# A nanobody against ribonuclease P protein component 1

The surface this nanobody covers combines two kinds of structure: helices bearing both greasy and charged side chains, and a strand whose backbone is available for hydrogen bonding. It belongs to ribonuclease P protein component 1 from a Candidatus Diapherotrites archaeon. All the structures and effects described here are predicted by computation, and none has been checked by experiment.

Target sequence: MLKTEHYCITPENILAHELIGLEARVSNSSDVSREGLKGKVIDETKNTLVIESKGIEKIVPKNEAEFEFKLGKENVKVDGKKILYKPEQRVKVLWRKKNE

Starting nanobody: QVQLQESGGGLVQAGGSLRLSCAASGSTSGILSIGWYRQAPGKQRELLASIINDIFERYADSVKDRFTISRDNAKNTVYLQINSLKPEDTAVYYCNSLTRLRSGGRENYWGQGTQVTVSS

Predicted starting complex, target first:
């Protein structure tokens, strides 16, 4: 299962999928104490990402921050205000139903 | 069904900047991502940046600090601001869209490309 090499996380799929486990950085924040926060996403709610940095869990409100995620040799940047959805609803809202 | 037209290329001195434009037309409501690639002579086409679902900005590591992608939703136009240009950036720059078809599949559409040439 987890050791299979056949699954691929593509940039087009990142929106619906496991942000948990990705390396993230807060690239801009209205709370300046959070700018440059870097670590692994360990949890996500509708309104927050939880980032573990140097063993310390930091809760970052999505509506206050811009995030940058590492995906292989690529970086994905997003304004947190654009992802104020529960993880399980993200695909439905953002990816599939543009024509409805 | 999607047509892409690039513009904004040209000759520029090293250290300079250009803004490339990609105008999308046709059946654009199904676009899942749209962005930019480049190909230098003898090289494979490489991703530079794209916008996914009008939300996420994807960048190759090699250009993330110098290139910025943006979109004007009202004009169906995606821009690539390319700054601090180096001779190594000389290439044909192509716009690409990944578009969901009404039949359920997905298809890539490409523009014809615009030449960027960086002189020392």
């Amino acid at each position: 299962m987890l050791k299979t090499e056949h699954y691929c996380i593509t940039p087009e799929n990142i929106l619906a999928h496991e942000l948990i486990g990705l390396e993230a950085r807060v690239s801009n924040s209205s709370d300046v104490s959070r700018e440059g926060l870097k670590g692994k996403v360990i949890d996500e709610t509708k309104n927050t990402l939880v980032i573990e940095s140097k063993g310390i869990e930091k809760i970052v409100p999505k509506n206050e921050a811009e995030f940058e995620f590492k995906l292989g040799k690529e970086n994905v940047k997003v304004d947190g205000k654009k992802i104020l959805y529960k993880p399980e609803q993200r695909v439905k809202v953002l990816w599939r139903k543009k024509n409805e | 069904q999607v047509q892409l037209q690039e513009s904004g290329g040209g000759l520029v001195q090293a250290g300079g900047s250009l803004r490339l434009s990609c105008a999308a037309s046709g059946s654009t409501s199904g676009i899942l991502s749209i962005g930019w690639y480049r190909q230098a002579p003898g090289k494979q086409r490489e991703l530079l940046a794209s916008i996914i679902n009008d939300i996420f900005e994807r960048y190759a590591d090699s250009v993330k600090d110098r290139f910025t992608i943006s979109r004007d939703n009202a004009k169906n136009t995606v821009y690539l601001q390319i700054n601090s240009l180096k001779p190594e950036d000389t290439a044909v720059y192509y716009c690409n869209s990944l578009t969901r078809l009404r039949s359920g599949g997905r298809e890539n559409y490409w523009g014809q490309g615009t030449q960027v040439t960086v002189s020392s």

Residues are numbered sequentially along each chain, not by an antibody scheme. The binder makes most of its contacts through CDR2, its second complementarity-determining region, with additions from CDR1, CDR3 and the framework. Each round makes one or more replacements in the parent sequence, the highest-ranked design at that point, and is judged against it.

## CDR2 and neighbouring CDR1

In round 1, Glu57→Thr is predicted to bind far worse. Binder Glu57 lies against target Lys77, and their backbones share a hydrogen bond. The threonine variant cannot be placed reliably on the target. Threonine could in principle make the same backbone bond, so the old contacts do not explain the loss.

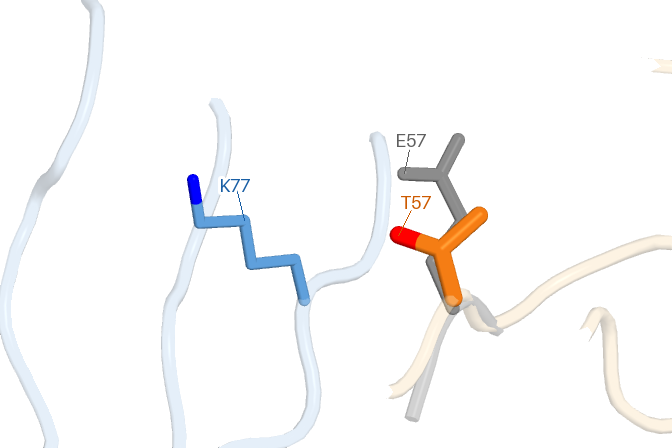
Glu57→Thr beside target Lys77, with the old side chain in gray, the new one in orange and the target in blue. In every panel, a dashed line is a polar contact in that particular model; the text goes by what most predictions agree on, which may be fewer bonds.

Round 2 combines Ser33→Thr/Asn53→Ile, and predicted binding falls sharply. Binder Ser33 hydrogen-bonds to target Glu12, while Asn53 touches target Leu15 and Leu94 and bonds to the Leu94 backbone. No dependable complex emerges for the variant. Both new side chains branch close to the backbone and might crowd the site, but their effects cannot be separated.

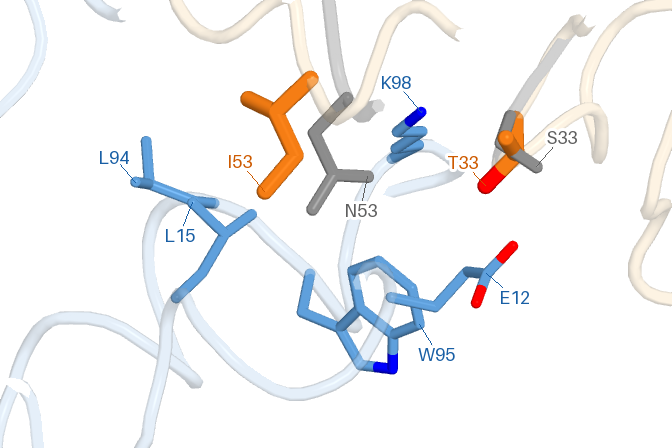
Ser33→Thr/Asn53→Ile laid onto the parent's pose, near target Glu12, Leu15, Leu94 and Trp95.

The Ile52→Val variant of round 3 is predicted to bind worse. Binder Ile52 rests against target Pro11 and Glu12, whereas the variant's position is uncertain. Valine is one carbon smaller and may not reach this helix as well.

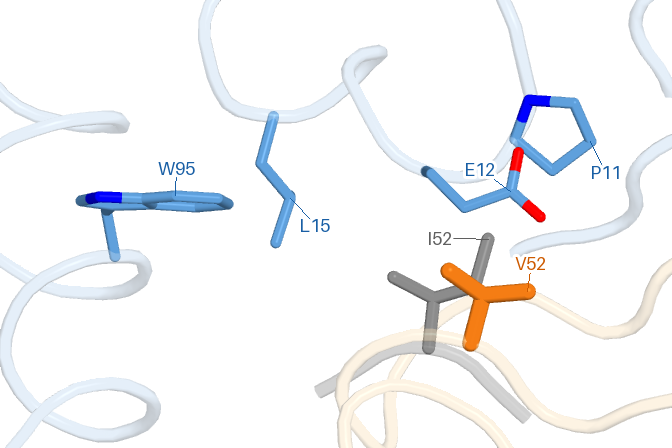
Ile52→Val with target Pro11, Glu12, Leu15 and Trp95.

Round 4 tries Glu57→Phe, which is predicted to bind better and becomes the parent sequence. The backbone bond to target Lys77 survives, but the side-chain contact goes, and binder Arg58 loses its packing against target Pro11 and Glu74. These changes do not account for the gain, though they suggest that an acid is not needed opposite this lysine.

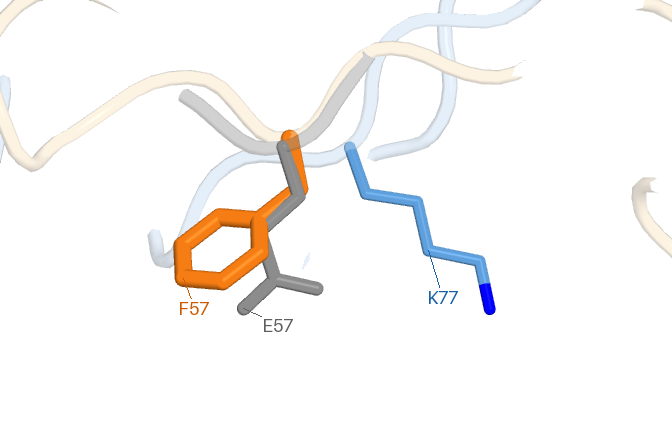
Glu57→Phe beside target Lys77.

## The middle of CDR2 and its flanks

With Asp54→Gly, round 5 gives much worse predicted binding, and the Phe57 parent stays. Neither residue holds a steady contact with the target. The variant even recovers a hydrogen bond from binder Asn53 to the target Leu94 backbone and a salt bridge from binder Arg58 to target Glu12. The cause may lie within the loop, whose shape aspartate could help to hold.

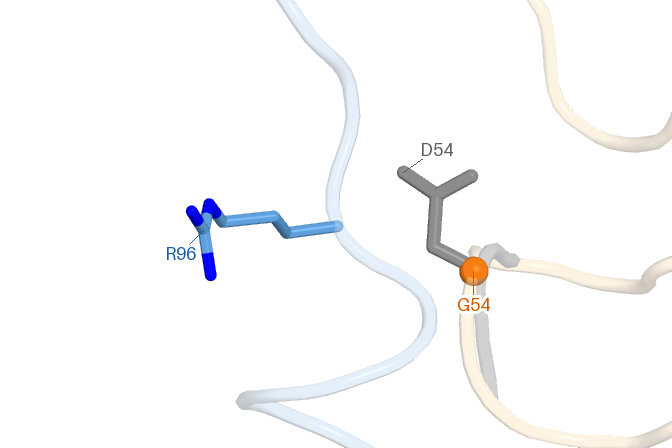
Asp54→Gly near target Arg96.

Tyr59→Arg, in round 6, is also predicted to bind far worse. Binder Tyr59 pairs its backbone with that of target Asn75, but the arginine variant has no well-defined docking. A positive charge may be unwelcome so close to target Lys77.

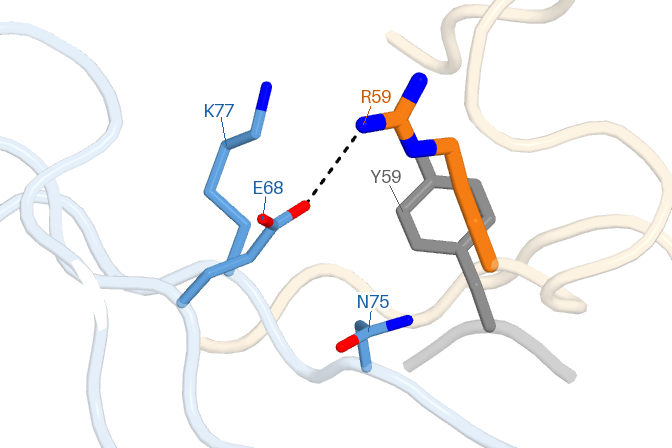
Tyr59→Arg with target Glu68, Asn75 and Lys77.

Round 7 introduces Ile52→Gly, and the model predicts a large loss of binding. In this parent, binder Ile52 only grazes target Pro11, yet removing its side chain leaves the complex unresolved. The isoleucine may support CDR2 as well as touch the target.

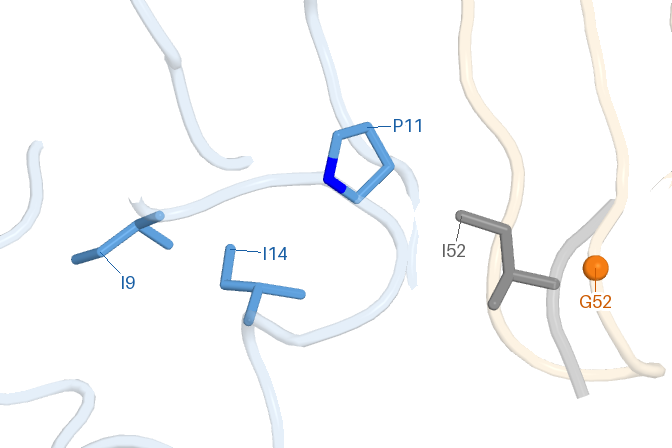
Ile52→Gly with target Ile9, Pro11 and Ile14.

The round 8 pair, Arg58→His/Arg100→Ser, is predicted to bind much worse. Binder Arg58 forms a salt bridge with target Glu74, and Arg100 in CDR3 brushes target Trp95 and Lys97. The variant finds no convincing placement. Histidine is shorter and mostly uncharged, so loss of the bridge is a plausible cause, although the serine may contribute.

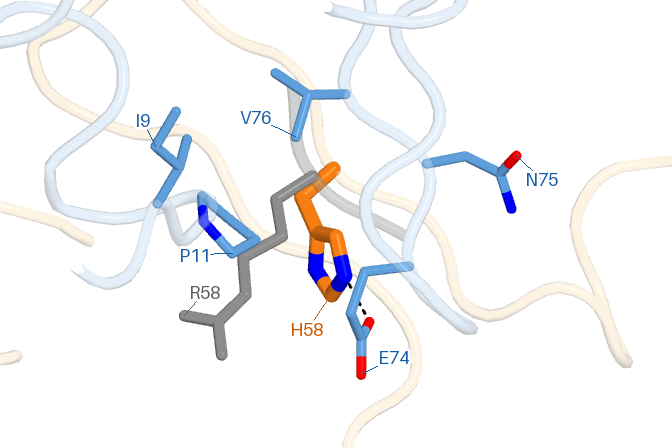
Arg58→His with target Pro11, Glu74, Asn75 and Val76.

For Asn53→Pro/Asp54→Glu in round 9, predicted binding is far worse. Binder Asn53 lies against target Trp95 in this parent, and Asp54 has no lasting partner. The variant's orientation is unsettled. Proline restricts the backbone and glutamate moves the charge outward, and either could disturb the loop.

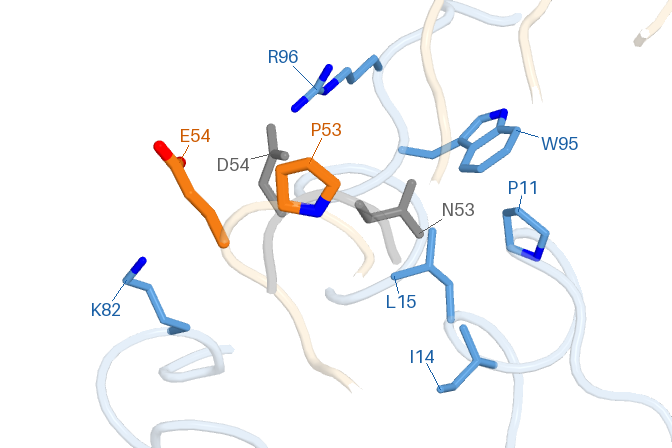
Asn53→Pro/Asp54→Glu laid onto the parent's pose, near target Leu15, Lys82, Trp95 and Arg96.

## The helical face around target Trp95

Round 10 brings Leu32→Phe/Asn53→Leu, which is predicted to bind better and joins Phe57 in the parent sequence. Where binder Leu32 had no steady contact in the previous parent, phenylalanine reaches target Glu12 and Trp95. Leu53 keeps the Trp95 contact and adds target Leu94. Binder Asp54 now meets target Lys98, and Arg58 returns to target Pro11. Better covering of a nonpolar helical surface is a likely explanation, but the credit belongs to the pair.

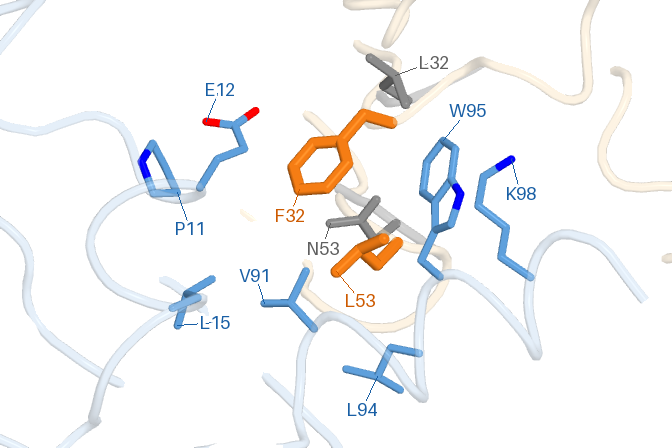
Leu32→Phe/Asn53→Leu with target Glu12, Leu94, Trp95 and Lys98.

In round 11, Asp54→Gln makes predicted binding far worse. Binder Asp54 leans on target Lys98, while glutamine finds no steady partner. Losing a negative charge near lysine may matter. However, glycine fared badly before that contact existed, so a role in loop shape fits the results more broadly.

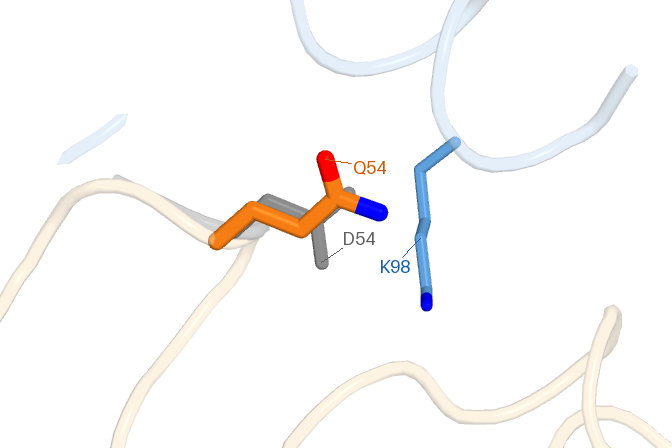
Asp54→Gln beside target Lys98.

Ile52→His is predicted to bind worse in round 12. Histidine leaves target Pro11 to lie against Glu12 and hydrogen-bond to its backbone. Binder Arg58 also loses Pro11, while Phe32 gains target Lys98, Asp54 exchanges packing for a salt bridge with that lysine, and Arg100 reaches target Asn99. The new polar contacts apparently do not make up for isoleucine's fit.

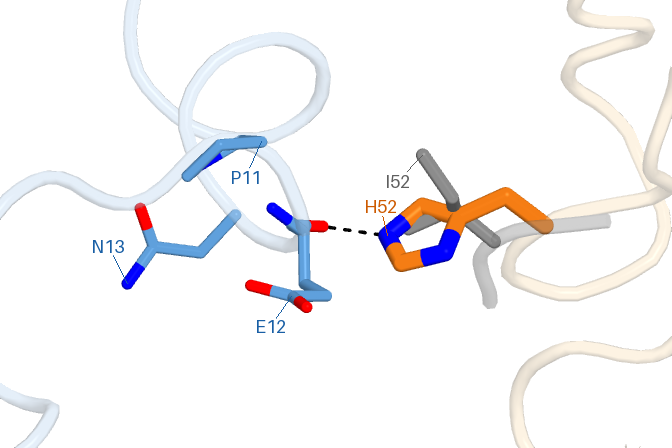
Ile52→His with target Pro11, Glu12 and Asn13.

Round 13 restores two starting residues, Phe32→Leu/Phe57→Glu, and the result is predicted to bind worse. Binder Leu32 touches target Glu12, Trp95 and Lys98, and Glu57 again lies along target Lys77. Binder Leu53 gains target Glu12, Leu15 and Ala16, but Leu47, Asp54 and Phe56 lose target Glu74, Lys98 and Ile83, respectively. The outcome agrees with round 4's preference for Phe57 and leaves the separate value of Phe32 open.

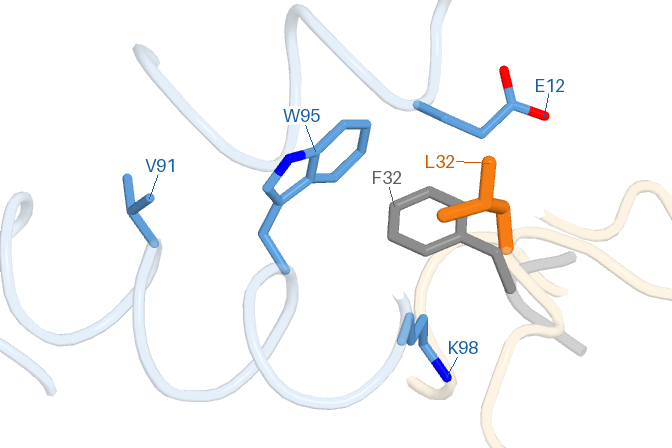
Phe32→Leu with target Glu12, Val91, Trp95 and Lys98.

## The strand edge and adjoining nonpolar surface

The Phe56→Ala replacement of round 14 is predicted to bind far worse. Binder Phe56 sits among target Leu15, Val76, Val78, Ile83 and Leu94, a hydrophobic cluster joining strand and helices. Alanine merely skims part of it. Binder Leu47, Ile55 and Arg58 also lose packing against target Glu74, Val78 and Val76, respectively, suggesting that the ring anchors its neighbours too.

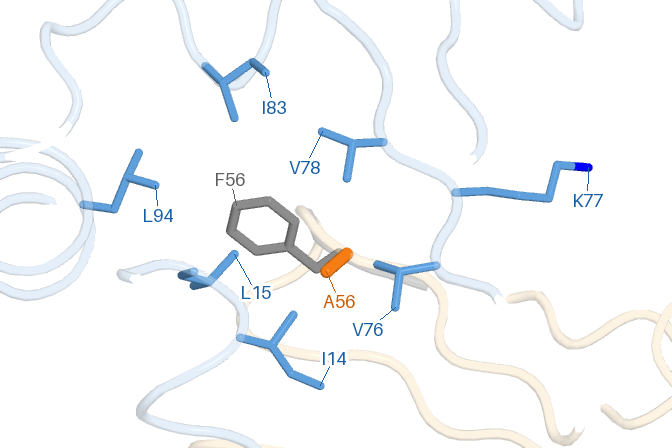
Phe56→Ala among target Leu15, Val76, Val78, Ile83 and Leu94.

Round 15, Tyr59→Ala, leaves predicted binding about the same, and the parent keeps its tyrosine. Alanine preserves the backbone pairing with target Asn75 and makes a further backbone hydrogen bond to it. Binder Asp61 also bonds to Asn75, and Lys64 gains a salt bridge with target Glu68. Position 59 thus seems to contribute mainly through its backbone, although round 6 shows that not every side chain is tolerated.

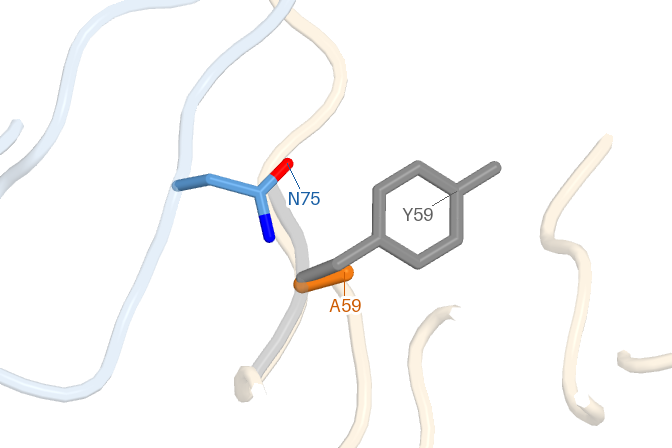
Tyr59→Ala beside target Asn75.

Arg58→Trp/Arg100→Phe in round 16 is predicted to bind much worse. Binder Arg58 lies across target Pro11 and Val76 while pairing with Glu74, and Arg100 rests on target Trp95. The aromatic variant yields no trustworthy complex. Tryptophan cannot supply the salt bridge, but as in round 8, both arginines change together and neither can be blamed alone.

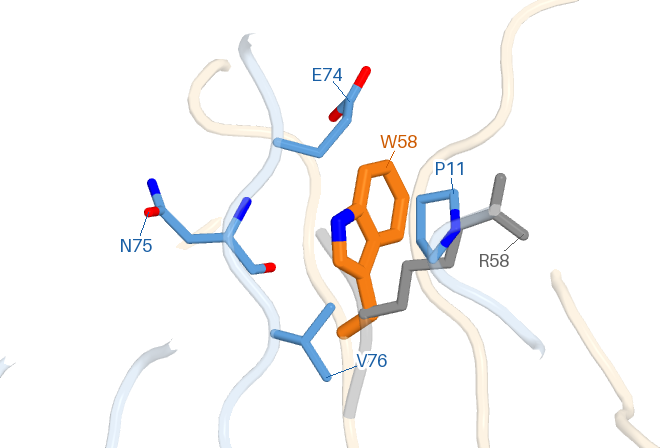
Arg58→Trp with target Pro11, Glu74, Asn75 and Val76.

Worse binding is predicted for Phe32→Tyr/Leu53→Gly in round 17. Binder Tyr32 keeps target Glu12 and Trp95, adds Leu94 and hydrogen-bonds to the Glu12 backbone. Gly53 gives up Trp95 and scarcely reaches Leu94. Binder Phe56 gains target Leu19 and Arg90, and Tyr59 gains Lys77, while Asp54 and Ile55 lose target Lys98 and Val78. The missing leucine may outweigh the gains, though tyrosine is not tested alone.

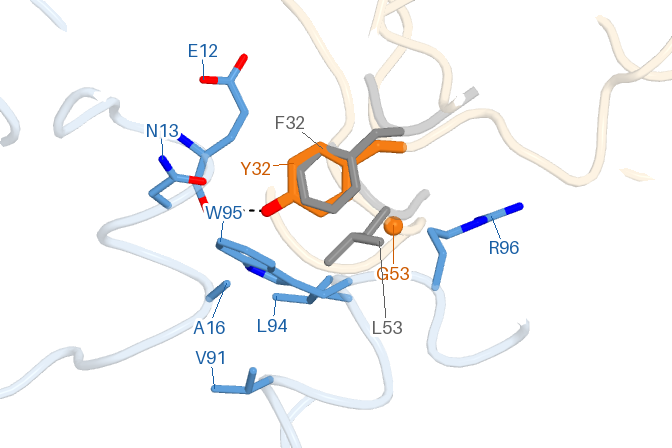
Phe32→Tyr/Leu53→Gly with target Glu12, Val91, Leu94 and Trp95.

In round 18, Phe56→Trp/Phe57→Ile is predicted to bind far worse. The parent uses these positions to fill the hydrophobic cluster and pair with the target Lys77 backbone, and the variant cannot be docked with any certainty. Tryptophan may be too large. Alternatively, isoleucine, which branches near the backbone like the threonine of round 1, may suit position 57 poorly.

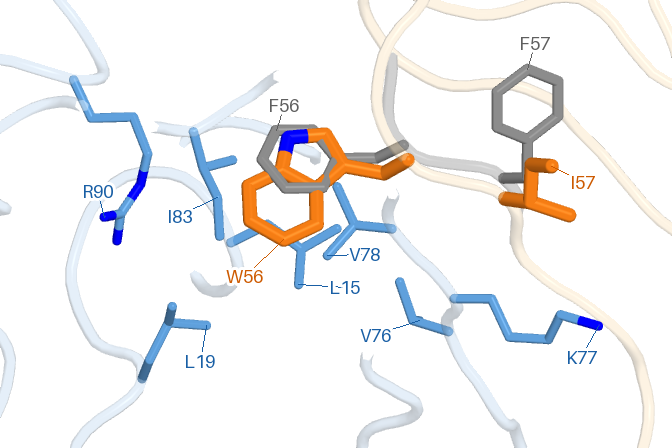
Phe56→Trp/Phe57→Ile with target Leu15, Val76, Lys77, Val78 and Ile83.

Round 19 makes Phe56→Val/Tyr59→Gln, with a steep drop in predicted binding. Without a reliable placement, neither the cluster contacts of binder Phe56 nor the backbone bond from position 59 to target Asn75 can be confirmed. Valine probably underfills the cluster, as alanine does, but glutamine could also be responsible.

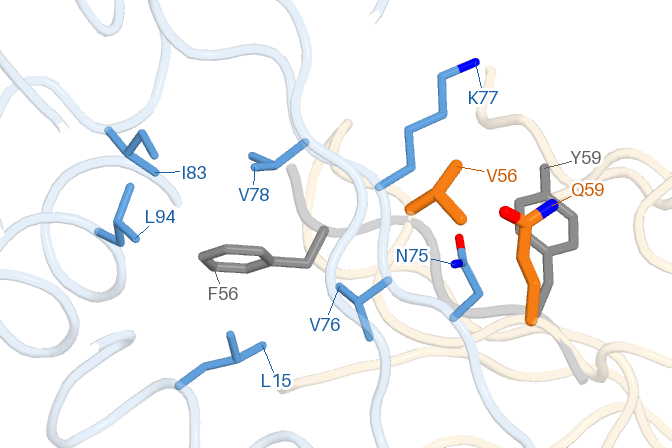
Phe56→Val/Tyr59→Gln laid onto the parent's pose, near target Leu15, Asn75, Val76, Val78 and Ile83.

## The assembled interface

The best design overall comes from round 10 and carries Leu32→Phe/Asn53→Leu/Glu57→Phe. It is predicted to bind far better than the starting nanobody, and its modelled interface is moderately confident.

Final nanobody: QVQLQESGGGLVQAGGSLRLSCAASGSTSGIFSIGWYRQAPGKQRELLASIILDIFFRYADSVKDRFTISRDNAKNTVYLQINSLKPEDTAVYYCNSLTRLRSGGRENYWGQGTQVTVSS

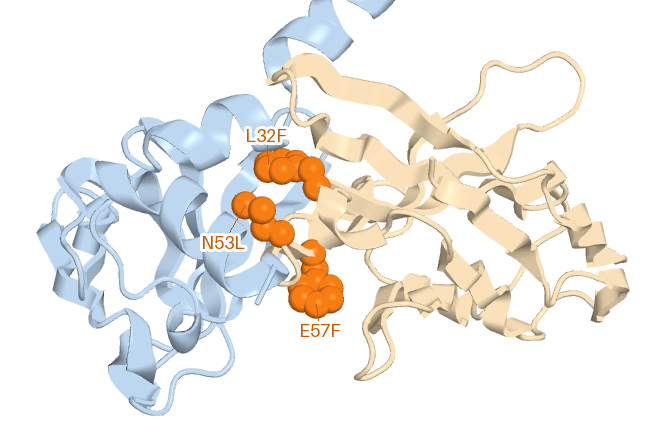
The final complex, with the target in pale blue, the binder in pale orange and the side chains that differ from the start as orange spheres.

## What the target wants from a binder

The predictions favor a hydrophobic centre. Binder Phe56 fills the cluster of target Leu15, Val76, Val78, Ile83 and Leu94, with Ile55 alongside. Phe32 and Leu53, supported as a pair, cover target Trp95 and its surroundings. Isoleucine at binder position 52, beside target Pro11, outperforms valine, glycine and histidine.

Along the strand, the modelled binder pairs the backbones of residues 57, 59 and 61 with target Lys77, Asn75 and Lys73. Phenylalanine is preferred at 57, while 59 accepts tyrosine or alanine. The predictions also favor keeping binder Asp54, perhaps for loop shape, and Arg58 opposite target Glu74, though that arginine is only ever replaced together with Arg100. Binder Asp61 bridges to target Lys70 but is never varied.

The changes to avoid, by these predictions, are shrinking Phe56, replacing Ile52 or Asp54, and placing threonine at 57 or arginine at 59. Extra hydrogen bonds and salt bridges alone are a poor guide, since several variants gain them and are still predicted to bind worse.